The target is a NIPSNAP domain-containing protein from Actinomycetota. The site is mostly helical, with some strand surface, and mixes charged side chains with aromatic and aliphatic ones. The binder is an antibody Fv.

Target: MILEVRTYRLKPGTSGEFLRVMREESVPLLERAGLRVVDFGRSLVAEDGHEEAYLIRAFGSLEEHERQEREFYGSEAWLTGPREAIVSRIESYHTIVMEASEEAVKALGQR

Starting Fv: VH: QITLKESGPTLVKPTQTLTLTCTVSGFSLLLYYVHWIRQPPGKALEWLGVISRQGYTNYNAAFMSRLTITKDNSKNQVVLTMNNMDPVDTATYYCARFDILFIILEYWGQGTLVTVSS VL: DIQMTQSPSSLSASVGDRVTITCKASQDTYNPVAWYQQKPGKAPKLLIYDVKRRATGVPDRFSGSGYGTDFTFTISSLQPEDIATYFCQQSGVEPFTFGQGTKLEIK

Binder residues are marked HC (heavy chain) or LC (light chain) and numbered sequentially along each chain; unmarked residues are the target's. All structures and binding outcomes here are computed, not measured. Each variant is built on and compared with the best design so far, the template.

## Variant 1: LC G92L

LC Gly92, in CDR-L3, has no stable contact with the target. The predicted binding outlook for leucine here is positive, and the swap joins the template. The new side chain grazes Leu79, so it may add a little hydrophobic burial.

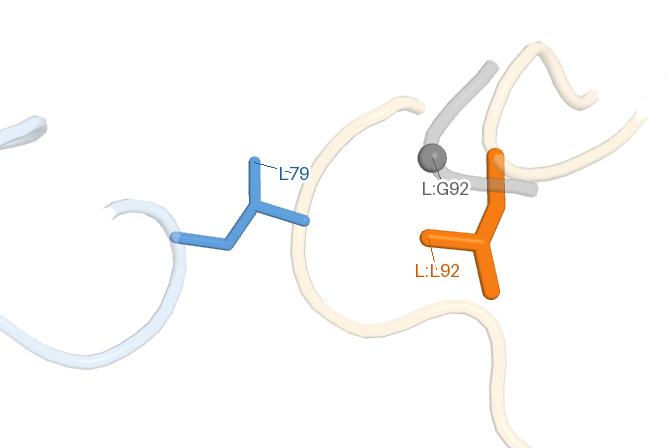
LC G92L beside Leu79, with the old side chain gray, the new one orange and the target's residues blue. Only one of the repeated predictions is pictured each time, with dashes for its possible hydrogen bonds; the discussion ignores those that don't recur across predictions.

## Variant 2: HC L101Y

HC Leu101, in CDR-H3, sits against Tyr73, Val87 and Tyr93 and makes a backbone hydrogen bond to Arg83. With tyrosine, the modelled interface becomes far weaker, so leucine stays. The ring reaches Tyr8, Trp78 and Ile90 but gives up Val87 and the hydrogen bond. It is probably too bulky to sit as leucine does, despite touching more residues.

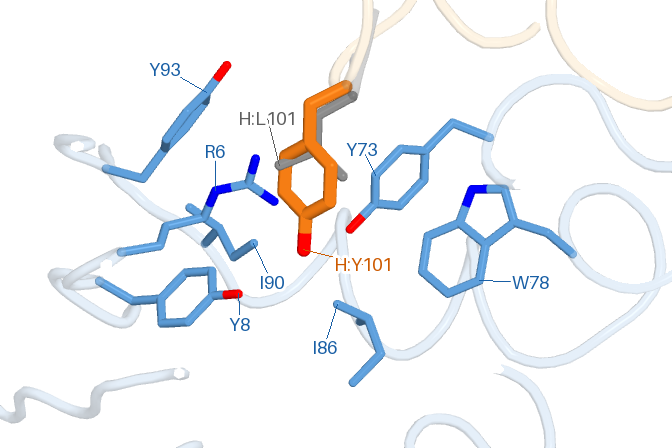
HC L101Y among target residues including Tyr8, Tyr73, Trp78, Ile90 and Tyr93.

## Variant 3: HC Y56R and LC D50G

HC Tyr56, in CDR-H2, brushes Glu63 and Glu66, while LC Asp50, in CDR-L2, forms a salt bridge with Arg83. Together, the swaps are predicted to disfavor binding heavily, and neither is kept. HC Arg56 lands near the like-charged Arg70, and LC Gly50 trades the salt bridge for a faint contact with Glu84. HC Tyr33 also loses a hydrogen bond to Glu66. Any of these could contribute, and the blame cannot be divided.

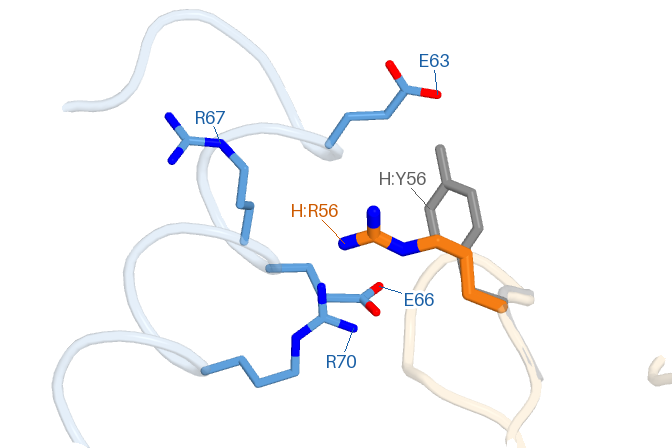
HC Y56R with Glu63, Glu66, Arg67 and Arg70.

## Variant 4: HC R53L

HC Arg53, in CDR-H2, pairs with Glu69 and holds Glu66 through packing and a backbone hydrogen bond. The computed outlook for leucine is positive, and it is carried forward. Both Glu66 contacts survive while the salt bridge goes, so the contacts alone don't explain the gain. Perhaps that ion pair does not repay the cost of desolvating and ordering an arginine.

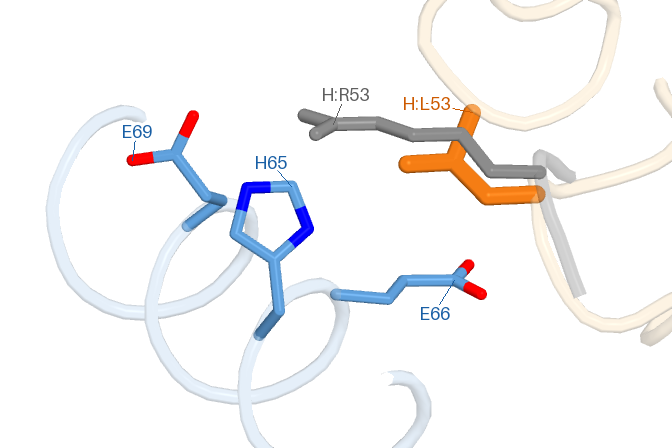
HC R53L with His65, Glu66 and Glu69.

## Variant 5: LC R53K

LC Arg53, in CDR-L2, makes a salt bridge with Glu84. Under this swap, the interface is expected to weaken, so the template keeps arginine. Lysine still pairs with Glu84, but that carboxylate now lies near LC Asp50. Arginine may support a geometry that keeps the two acids apart.

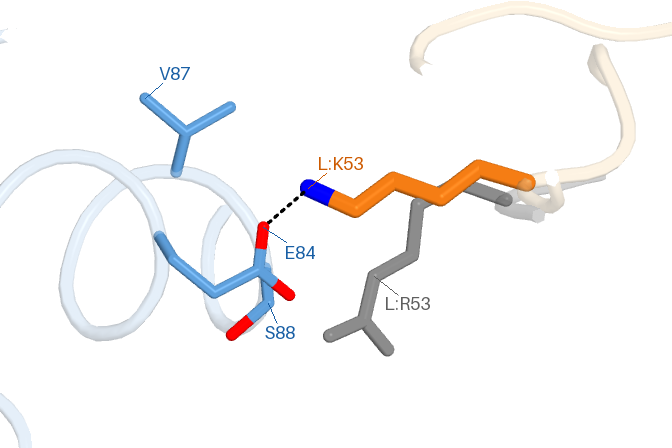
LC R53K with Glu84, Val87 and Ser88.

## Variant 6: HC Q54M and LC P32L

HC Gln54, in CDR-H2, lies against Leu62, Glu63 and Glu66, with a backbone hydrogen bond to Glu66. LC Pro32, in CDR-L1, has no lasting target contact. Applied to the template, the pair favors predicted binding, and both swaps are kept.

Methionine retains glutamine's contacts, LC Leu32 meets Leu79, and LC Tyr30 settles against Glu76, although HC Leu101 loses its backbone bond to Arg83. Better nonpolar cover of Leu62 and Leu79 is a plausible reason, but neither swap can be credited alone.

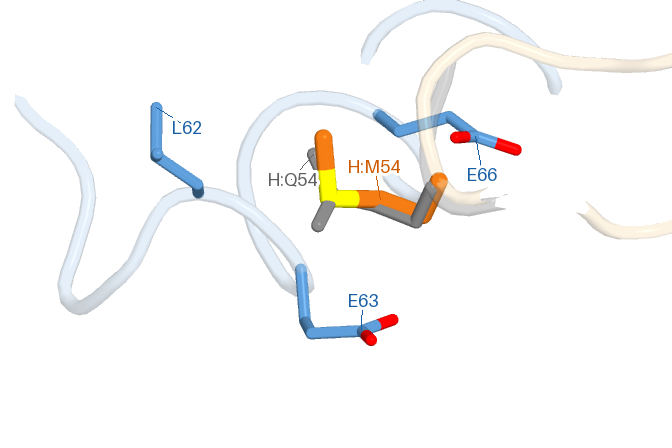
HC Q54M with Leu62, Glu63 and Glu66.

## Variant 7: HC Y32I

HC Tyr32, in CDR-H1, only skims Tyr93. The predicted outlook for isoleucine is neutral, and the template stands. The contact disappears, which suggests it is worth little.

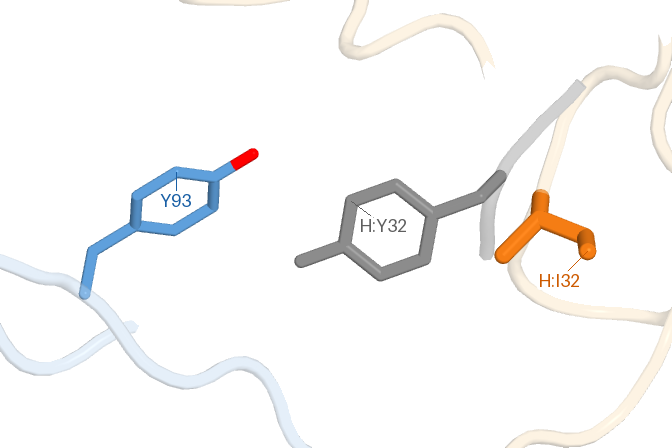
HC Y32I near Tyr93.

## Variant 8: LC L32Y

LC Leu32 rests on Leu79. With tyrosine there, the computed interface becomes weaker, and the swap is dropped. The ring touches both Leu79 and Arg83, but LC Tyr30 loses its hydrogen bond to Glu76 and its packing against Glu76 and Leu79. The larger residue seems to gain its contact at a neighbor's expense.

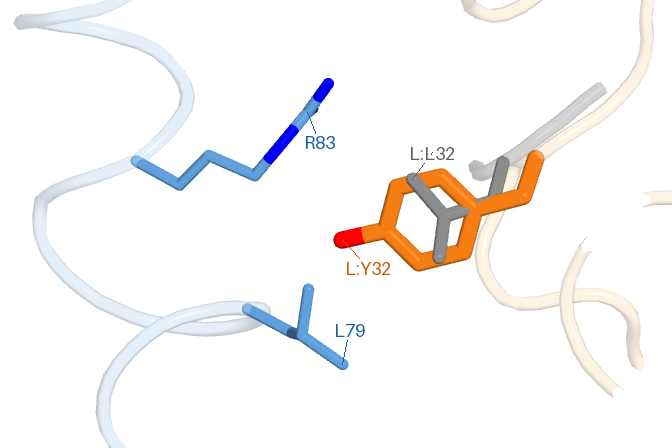
LC L32Y with Leu79 and Arg83.

## Variant 9: HC I100R

HC Ile100, in CDR-H3, leans on Tyr73. Arginine is predicted to be binding-neutral, so isoleucine remains. A salt bridge to Glu69 replaces the hydrophobic contact, apparently an even trade.

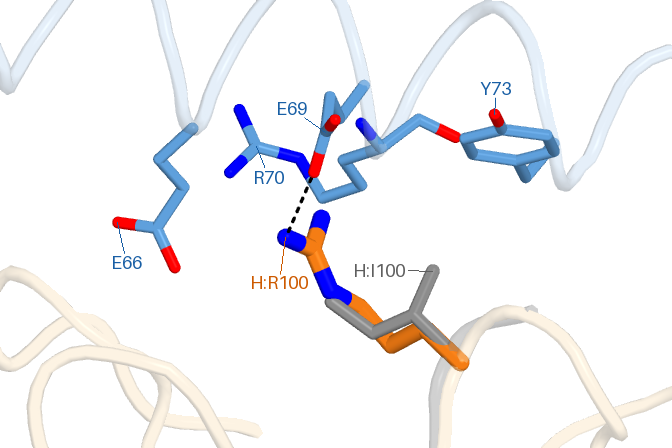
HC I100R with Glu66, Glu69, Arg70 and Tyr73.

## Variant 10: HC E106D

HC Glu106, in CDR-H3, makes no persistent target contact. The modelled outlook for aspartate is neutral, and it is not adopted. It keeps the charge and also stays off the target, which likely explains the indifference.

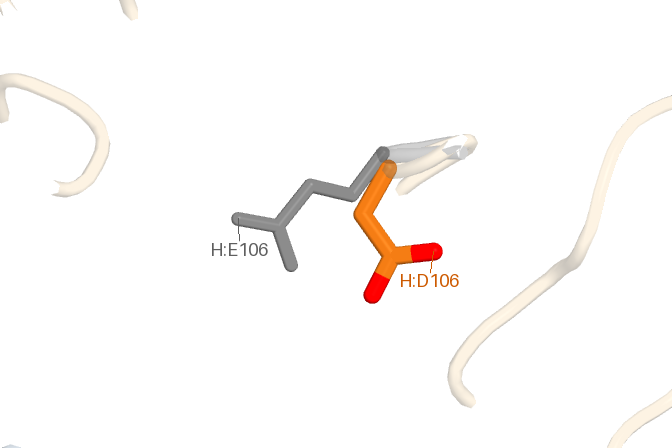
HC E106D, with no target residue close enough to draw.

## Variant 11: HC Y32H

This swap returns to HC Tyr32 and its glancing contact with Tyr93. With histidine, the predicted interface is neither stronger nor weaker, and tyrosine stays. The smaller, polar ring keeps the same light touch, probably too marginal for its chemistry to matter.

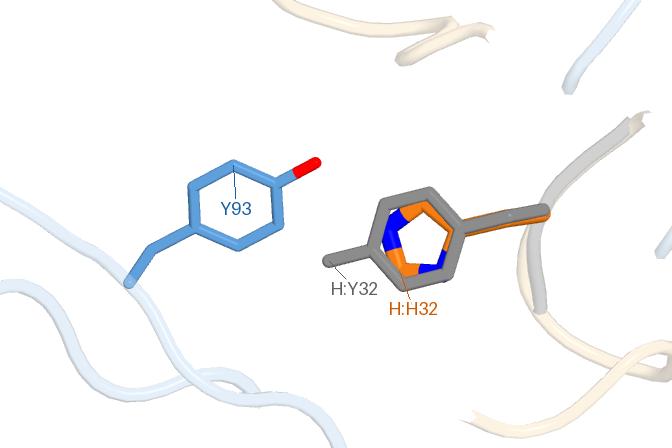
HC Y32H near Tyr93.

## Variant 12: HC Y32S

Serine removes the ring with which HC Tyr32 brushes Tyr93. Applied to the template, it is computed to be binding-neutral and is not kept. As with isoleucine, the contact is lost at no apparent cost, so the ring looks dispensable.

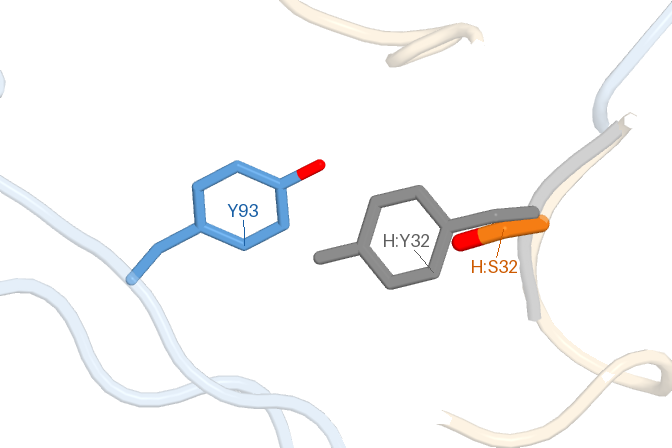
HC Y32S near Tyr93.

## Variant 13: LC Y30L

LC Tyr30, in CDR-L1, hydrogen-bonds to Glu76 and lies across Glu76, Leu79 and Thr80. The predicted outlook for leucine is neutral, leaving the template as it is. Leucine holds Leu79 and Thr80 but lets go of Glu76. Nonpolar packing may therefore be this position's main job, and losing Glu76 may not by itself explain variant 8.

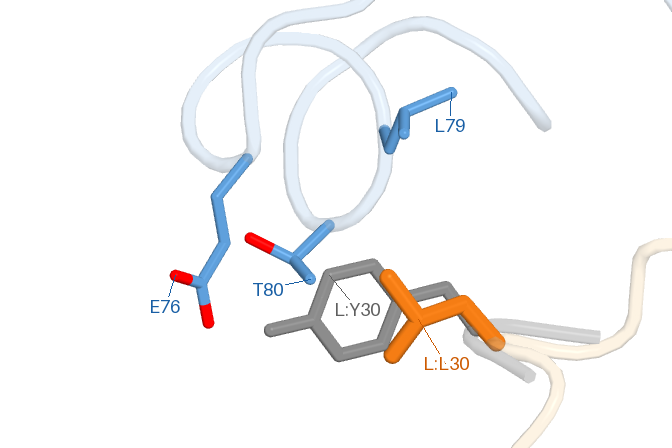
LC Y30L with Glu76, Leu79 and Thr80.

## Variant 14: HC Y32F

Phenylalanine takes only the hydroxyl from HC Tyr32, which sits at the edge of Tyr93. The modelled interface is about as strong as before, and the template is unchanged. The slight contact persists, and the hydroxyl appears to add nothing.

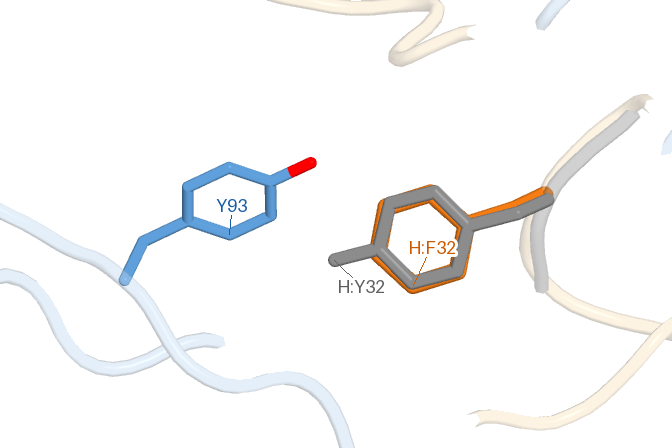
HC Y32F near Tyr93.

## Variant 15: HC I104V and LC F96L

Neither HC Ile104, in CDR-H3, nor LC Phe96, in CDR-L3, consistently touches the target. The two swaps together are expected to be binding-neutral and are not carried forward. The smaller side chains make no stable contact either, so the trimming probably leaves the binding surface much as it is.

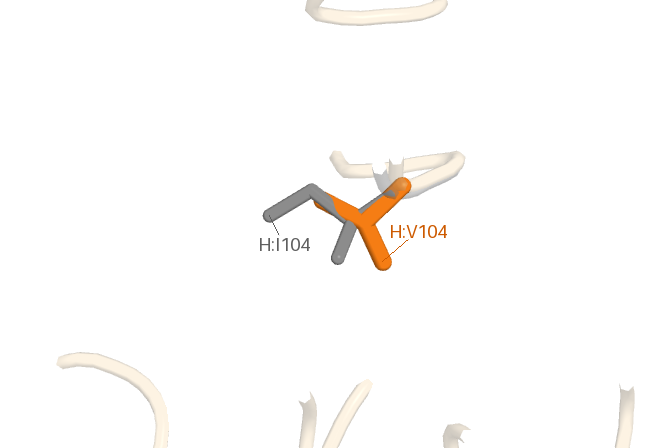
HC I104V, with no target residue close enough to draw.

## The best design and what the target wants

Variant 6 is the best overall. It carries HC R53L, HC Q54M, LC P32L and LC G92L, and its confidently modelled interface is predicted to be far better than the starting one.

Final Fv: VH: QITLKESGPTLVKPTQTLTLTCTVSGFSLLLYYVHWIRQPPGKALEWLGVISLMGYTNYNAAFMSRLTITKDNSKNQVVLTMNNMDPVDTATYYCARFDILFIILEYWGQGTLVTVSS VL: DIQMTQSPSSLSASVGDRVTITCKASQDTYNLVAWYQQKPGKAPKLLIYDVKRRATGVPDRFSGSGYGTDFTFTISSLQPEDIATYFCQQSLVEPFTFGQGTKLEIK

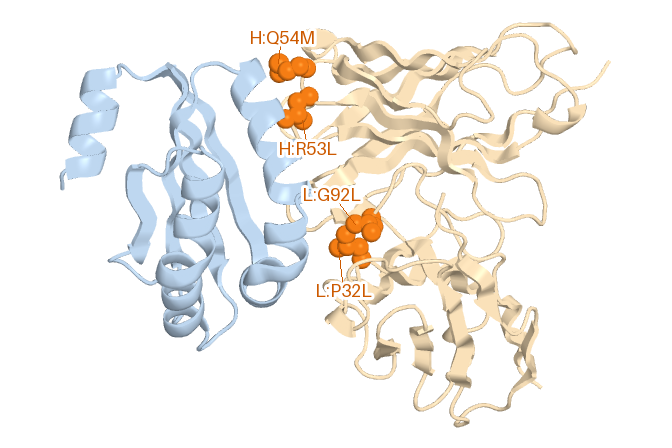
The whole final complex, with the target pale blue, the binder pale orange and side chains that differ from the start as orange spheres.

The predictions favor a hydrophobic CDR-H3 at the center, with HC Leu101 and HC Phe102 together covering Tyr73, Val87, Ile90 and Tyr93, and HC Asp99 hydrogen-bonding to Tyr93. Beside it, they favor matched charges: LC Asp50 for Arg83, though it is changed only in a double swap, and LC Arg53 for Glu84.

Along the helices, the preferred design uses medium-sized nonpolar side chains. HC Leu53 and HC Met54 lie against Glu66 while keeping their backbone hydrogen bonds, LC Leu32 covers Leu79, and either tyrosine or leucine serves at LC 30. Leucine is also favored over glycine at LC 92, although it is not a steady contact in the final complex. HC 32 tolerates every residue tried, and HC 100 takes isoleucine or arginine.

The predictions argue against tyrosine at HC 101 or LC 32, lysine at LC 53, and placing a positive charge near Arg70 while removing the acid that pairs with Arg83. They favor side chains that fit without disturbing their neighbors over those that simply touch more of the target.